User: My target is an aminoacyltransferase from Oenococcus oeni, possibly just one domain of it.
Target sequence: NKDVELVNLNEDEYNRFEQKNPKGSFYQSVLQKKYYEDSHQDSYLLGVKEKNEVLLTALMRKIKSHTGDVYEIVGGPLVDFENNNQIIAFFLKELHKYLKKKHAYYLRIVPNEKTQRVEN
Starting nanobody: EVQLVESGGGVVQPGGSLRLSCVASRININRHAMAWYRQTPGNQRDWLATITQSDLTFYADSVKGRFTVSRDNAKNTVYLQMNSLRPEDTALYYCRDNKYGYWGQGTLVTVSS

Computed backbone of the complex, before any changes:
Amino acid sequence: NKDVELVNLNEDEYNRFEQKNPKGSFYQSVLQKKYYEDSHQDSYLLGVKEKNEVLLTALMRKIKSHTGDVYEIVGGPLVDFENNNQIIAFFLKELHKYLKKKHAYYLRIVPNEKTQRVEN
Amino acid sequence: EVQLVESGGGVVQPGGSLRLSCVASRININRHAMAWYRQTPGNQRDWLATITQSDLTFYADSVKGRFTVSRDNAKNTVYLQMNSLRPEDTALYYCRDNKYGYWGQGTLVTVSS
Repeated sequence: NKDVELVNLNEDEYNRFEQKNPKGSFYQSVLQKKYYEDSHQDSYLLGVKEKNEVLLTALMRKIKSHTGDVYEIVGGPLVDFENNNQIIAFFLKELHKYLKKKHAYYLRIVPNEKTQRVEN
Repeated sequence: EVQLVESGGGVVQPGGSLRLSCVASRININRHAMAWYRQTPGNQRDWLATITQSDLTFYADSVKGRFTVSRDNAKNTVYLQMNSLRPEDTALYYCRDNKYGYWGQGTLVTVSS
């Protein structure tokens, strides 16, 4: 569906979603992206948009290794509501396509489960 | 300066139904996802339902099958149809926009016998 797409977000778009998201995570913040930059690690501000509206964000870093590039999302992706498997599934499907083009070795995701109602 | 005004709350018996409305101004709801939340005293607001621009809907487990979110873009209004109400649904109900994250003032629903 061309109305839904995985995109790179600029910092302003990313930050607006993050600041209003009650499920926020420090590991998904713009400050964390600055830390990656200061540590000379490539990082990406990703989003899923529906009709140009951000529904999901993810800060992903690239970790270079001798075996290949590893990509990691810690405390994300973020959607500001639950039972969002459809959106997450779309994100993962499109992200896999994107990372395959980059010859990624693997992707590691440590989701953020810190919510008002769910602690795991 | 988005304004969201909820209405339609009231007192109903268990098993009853209510339809809540959220009229938005200074935001065009056909361009944004909209959501409903509720809050009981001493607790944080709980998410209940979201409707996207393409009318895709998502529901919390506690209300799935009983509540339905919908919208009328011509009236710039979002609805929450609540069926099979239970005493634990007693709460202040809010709508929220996805663009800015503003809240309405809330409308009170009391379910008691």
Where does the nanobody sit?

Advisor: On a largely acidic patch of strands, loops and helices. Its CDR2 meets target Glu50, Lys51 and Phe81, CDR1 and CDR3 reach target Glu53, and the framework rests against the target loop from Phe81 to Asn83. Numbering is sequential along each chain, not an antibody scheme. All structures and binding effects here are computed, not measured, and reflect how a structure prediction model judges the interface.

User: Binder Tyr100, in CDR3, has no steady target contact. Can I order Y100D without risking binding?

Advisor: No, predicted binding drops sharply. The variant has no reliable placement on the target, which the contacts don't explain.

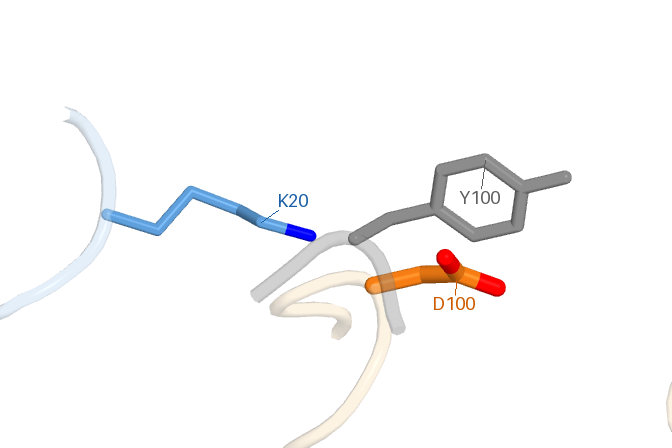
Y100D near target Lys20, with the old side chain gray, the new one orange and target residues blue. Here and below, any dashes link polar atoms that lie close in one sampled model; some don't hold up in repeat predictions, and the text doesn't count them.

User: The backbone of binder Ala33, in CDR1, hydrogen-bonds to target Glu53, while Lys99, in CDR3, grazes target Lys20 and Glu53. What do A33V and K99H together do to the complex's strength?

Advisor: They are predicted to strengthen it, making this variant the current lead. Both new side chains pack against Glu53, and His99 hydrogen-bonds to it. Binder Arg96 gains a salt bridge to target Asp80, although binder Gln53 and Asn98 give up some hydrogen bonds. A snugger fit around Glu53 may be the reason, but neither mutation can take the credit alone.

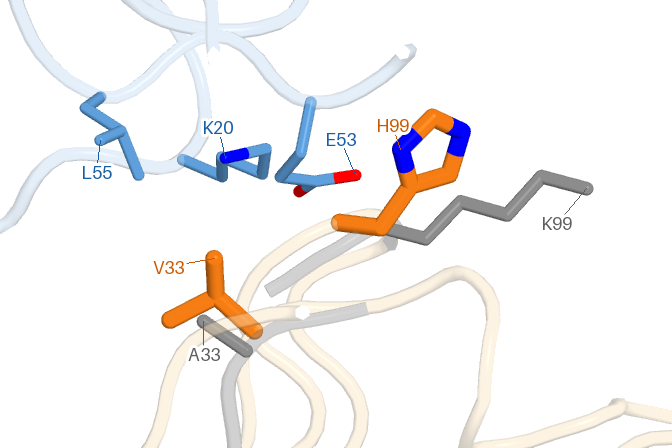
A33V and K99H with target Lys20, Glu53 and Leu55.

User: Binder Leu56, in CDR2, only brushes target Glu50 and Gln86. Would you expect L56R to help engagement?

Advisor: No, it should hinder it badly, and no dependable pose emerges. Arginine looks suited to an acidic neighbor, so the contacts offer no explanation.

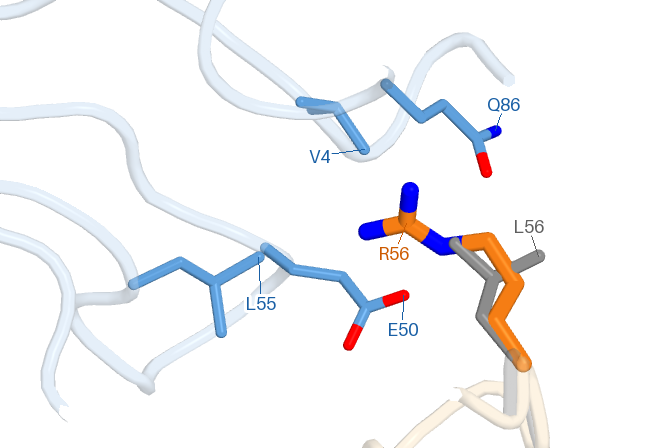
L56R laid onto the earlier design's pose, with target Val4, Glu50, Leu55 and Gln86.

User: In the current lead, binder Tyr100 lightly touches target Lys20. Is Y100D safe to order on this background?

Advisor: No, modelled binding again falls steeply, with no settled pose. A nearby lysine is apparently not enough to make aspartate welcome.

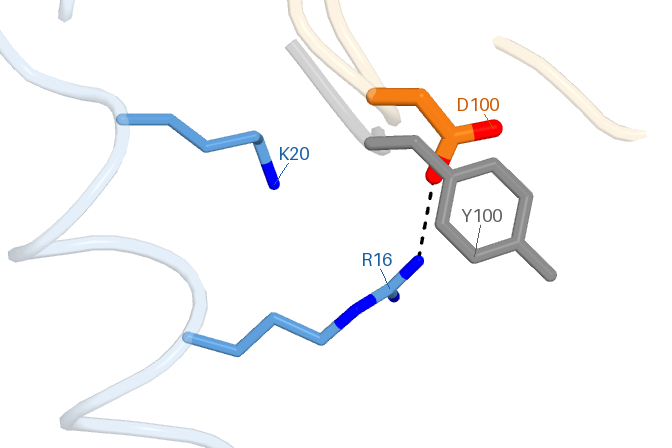
Y100D with target Arg16 and Lys20.

User: What about Y100E, putting a longer acid at that same glancing contact with Lys20?

Advisor: It greatly weakens the predicted complex, leaving the placement uncertain. Both acids fare poorly, perhaps because the wider patch repels negative charge or because the tyrosine ring supports CDR3.

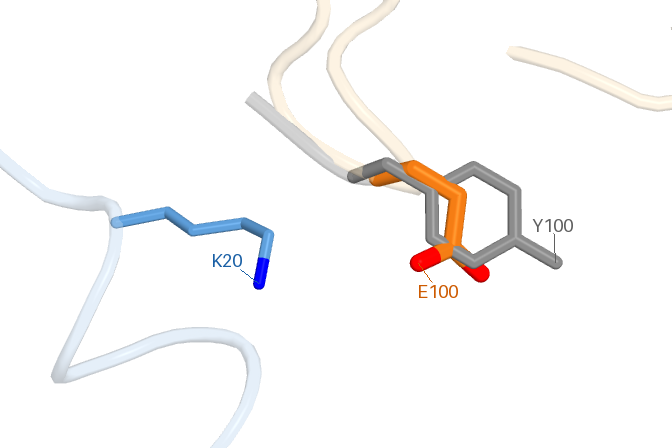
Y100E beside target Lys20.

User: Binder Thr52, in CDR2, hydrogen-bonds to target Glu50. Should T52F help the nanobody engage?

Advisor: No, expect much poorer engagement, without a convincing pose. Phenylalanine lacks the hydroxyl for that bond and probably crowds the space.

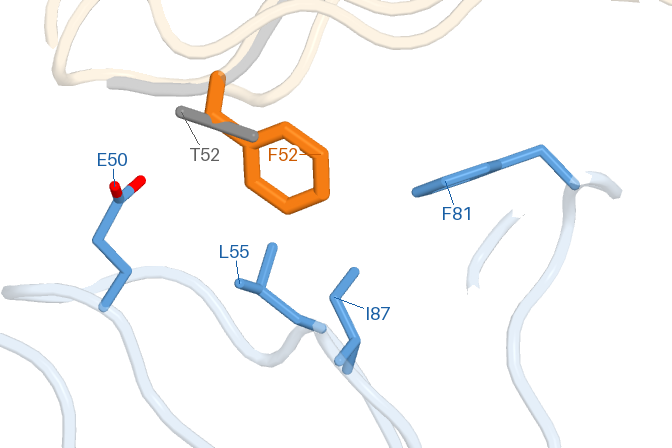
T52F laid onto the earlier design's pose, with target Glu50, Leu55, Phe81 and Ile87.

User: Binder Phe58, in CDR2, rests on target Phe81 and Ile87. Can I order F58Y without losing binding?

Advisor: No, predicted binding drops, though less drastically. Tyrosine keeps both contacts, but its hydroxyl gains no partner and may be costly beside these hydrophobic residues.

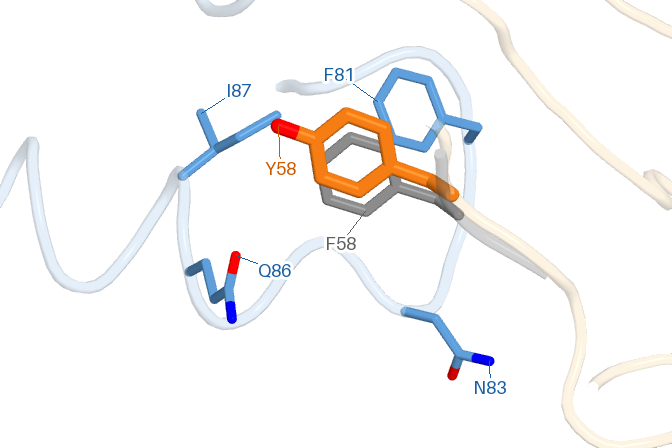
F58Y with target Phe81, Asn83, Gln86 and Ile87.

User: Binder Gln53, in CDR2, packs against target Lys51 and Glu53. Its backbone hydrogen-bonds to target Glu50, and its side chain to the backbone of target Asn52 and Glu53. Binder His99 packs against and bonds to Glu53. How do Q53S and H99Y together affect the complex?

Advisor: They weaken it severely in the prediction, and no trustworthy pose remains. Serine may cover too little surface, or tyrosine may fit poorly against Glu53; the pair can't be separated.

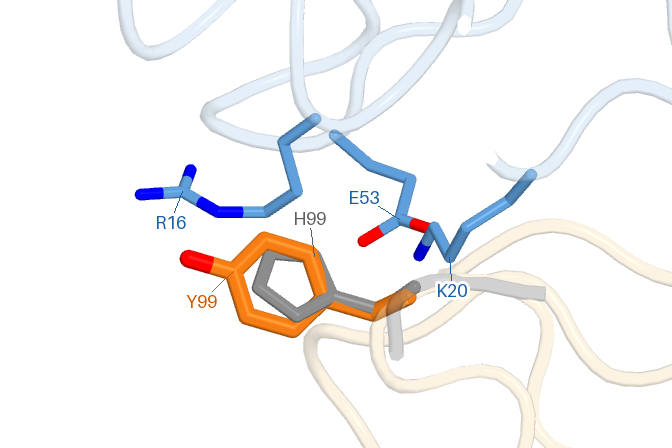
H99Y with target Arg16, Lys20 and Glu53.

User: Binder Val33 and His99 both lean on target Glu53. Would V33A with H99P improve engagement?

Advisor: No, it should suffer greatly, and the variant finds no clear placement. Alanine offers less packing, while proline can't donate histidine's hydrogen bond and may distort CDR3. Either could contribute.

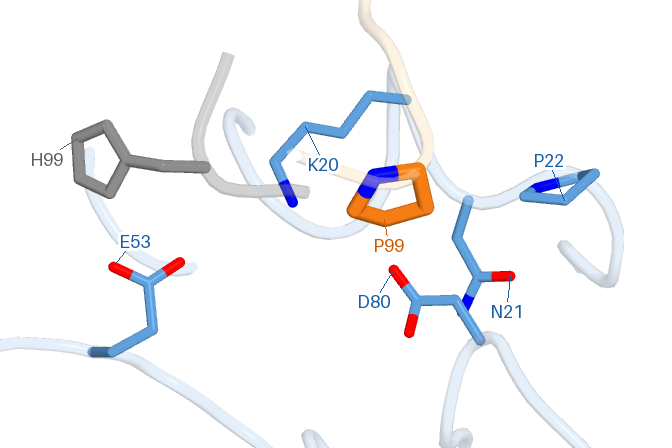
H99P laid onto the earlier design's pose, with target Lys20, Asn21, Pro22, Glu53 and Asp80.

User: Binder Arg31, in CDR1, skims target Asn52 and Glu53, and binder Gln53 lies along the stretch from Glu50 to Glu53. Can I safely order R31I with Q53W?

Advisor: No, computed binding is far worse, with no reliable pose. Losing a positive charge near acids could hurt, as could tryptophan's bulk, but the blame can't be assigned.

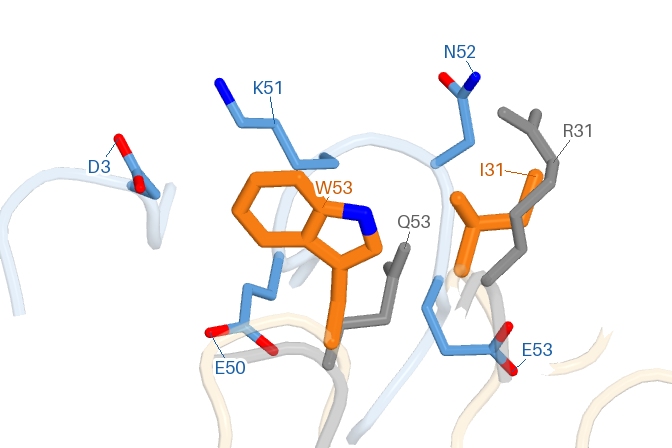
R31I and Q53W with target Asp3, Glu50, Lys51, Asn52 and Glu53.

User: What does Q53I alone do, given that glutamine's packing and hydrogen bonds along the same stretch?

Advisor: Nothing notable to predicted strength, so the current lead stays. Isoleucine keeps the backbone bond to target Glu50 and packs against Glu50 and Glu53. Binder Val33 and Tyr100 gain backbone bonds to target Glu53 and Lys20, respectively, while binder Trp47 loses contact with target Asn83. Glutamine's side-chain bonds appear replaceable.

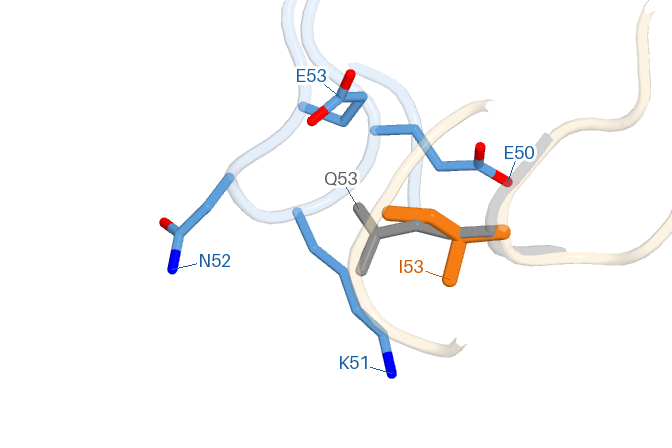
Q53I with target Glu50, Lys51, Asn52 and Glu53.

User: Back at binder Leu56, with its faint contact to target Glu50 and Gln86, would you expect L56N to help?

Advisor: No, it should hinder engagement heavily, and the pose becomes uncertain. Such slight contacts don't account for so large a loss.

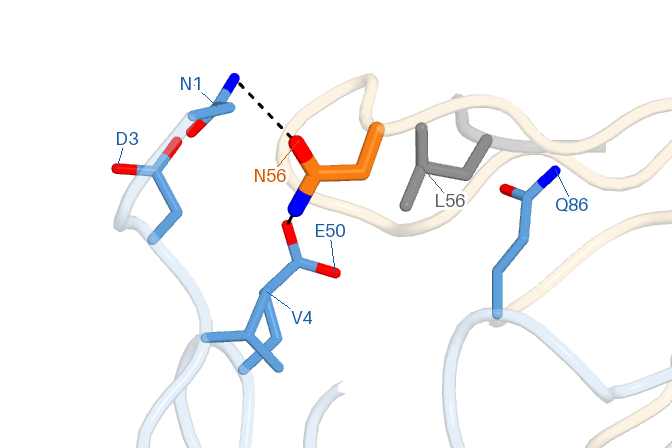
L56N with target Asn1, Asp3, Val4, Glu50 and Gln86.

User: Binder Gln53 still has its hydrogen bonds and its packing on target Lys51 and Glu53. Can I order Q53P without worry?

Advisor: Yes, binding is predicted to improve, and this becomes the current lead. Proline gives up those hydrogen bonds but keeps the packing. Binder Val33 gains a backbone bond to target Glu53, and binder Asn98 settles against target Asp80. The rigid ring may hold CDR2 in a suitable shape.

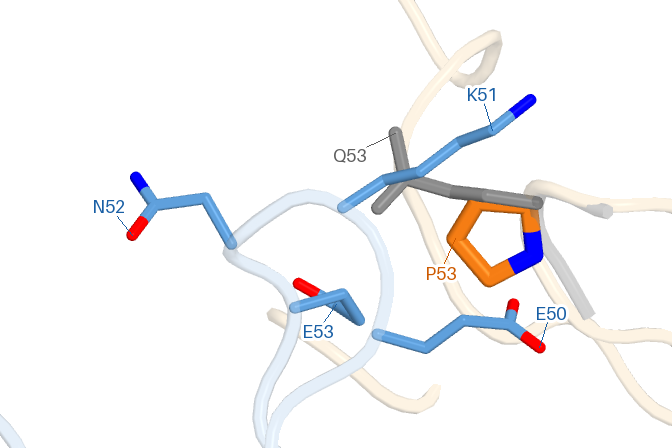
Q53P with target Glu50, Lys51, Asn52 and Glu53.

User: Binder Pro53 now sits against target Lys51 and Glu53, and Gly101, in CDR3, just reaches target Lys20. What do P53S and G101A do to the complex?

Advisor: They weaken it greatly in the model, leaving no dependable pose. Serine surrenders proline's rigidity and some packing, while alanine may strain CDR3. Both variants with serine here fare badly, but each carries a second mutation.

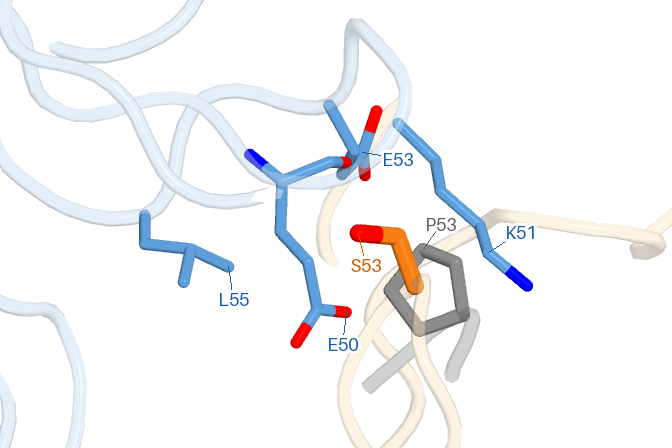
P53S laid onto the earlier design's pose, with target Glu50, Lys51, Glu53 and Leu55.

User: Binder Leu56 still only grazes target Glu50 and Gln86. Would L56R help engagement in the current lead?

Advisor: Yes, it should help, and this variant becomes the current lead. Arg56 forms salt bridges with target Asp3 and Glu50, and binder Ser54 adds a hydrogen bond to Asp3. The earlier, much poorer L56R variant differs only in lacking Q53P, so proline may position the loop for arginine to reach both acids.

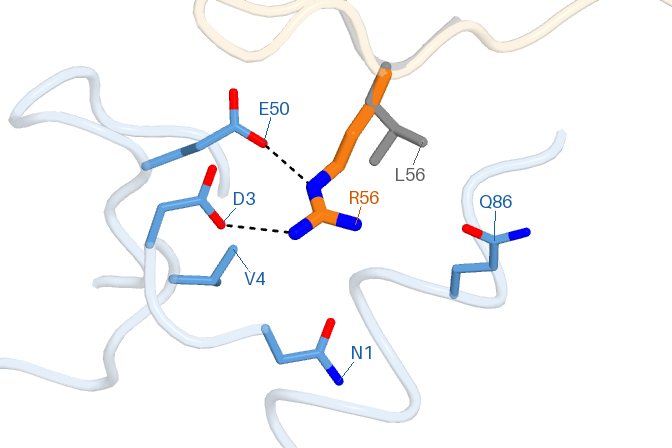
L56R with target Asn1, Asp3, Val4, Glu50 and Gln86.

User: Binder Arg31 brushes target Glu53, and binder Phe58 packs against target Phe81 and Ile87. Can I order R31H with F58S and keep binding?

Advisor: No, predicted binding falls sharply, with no convincing placement. Serine likely leaves the hydrophobic patch uncovered, though losing arginine's charge may also matter.

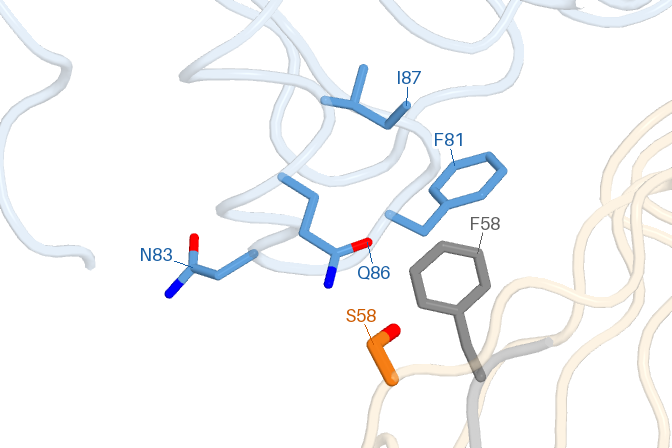
F58S with target Phe81, Asn83, Gln86 and Ile87.

User: Which design is best overall, and what does this target want?

Advisor: The best carries A33V, Q53P, L56R and K99H, with a confidently modelled interface and far better predicted binding than the start.
Final sequence: EVQLVESGGGVVQPGGSLRLSCVASRININRHVMAWYRQTPGNQRDWLATITPSDRTFYADSVKGRFTVSRDNAKNTVYLQMNSLRPEDTALYYCRDNHYGYWGQGTLVTVSS

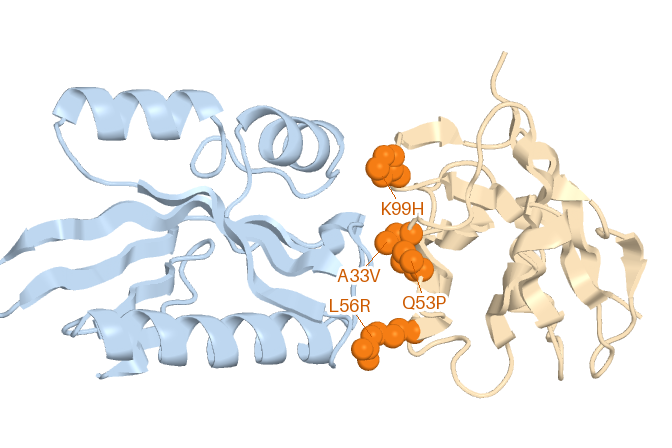
The whole final complex, with the target pale blue, the binder pale orange and side chains that differ from the start as orange spheres.

The predictions favor hydrogen-bond donors and well-placed positive charge facing the target's acids. Binder Thr52, Ser54 and Arg56 serve target Glu50 and Asp3, while binder Val33 and His99 fit around target Glu53. Compact, rigid proline suits binder position 53, and arginine at 56 helps only alongside it.

They also favor aromatic packing, with binder Trp47 and Phe58 covering target Phe81, and Phe58 reaching target Ile87. At the edges, binder Tyr59 and Asp61 hydrogen-bond to target Asn83, binder Asn98 to target Asp80, and binder Arg96 to the backbone of target Lys20.

On these predictions, avoid acids at binder position 100, a bulky ring at 52, asparagine at 56 and an added hydroxyl at 58. Be wary of serine at 53 or 58 and of replacing Arg31, His99 or Gly101, although that evidence comes only from paired mutations.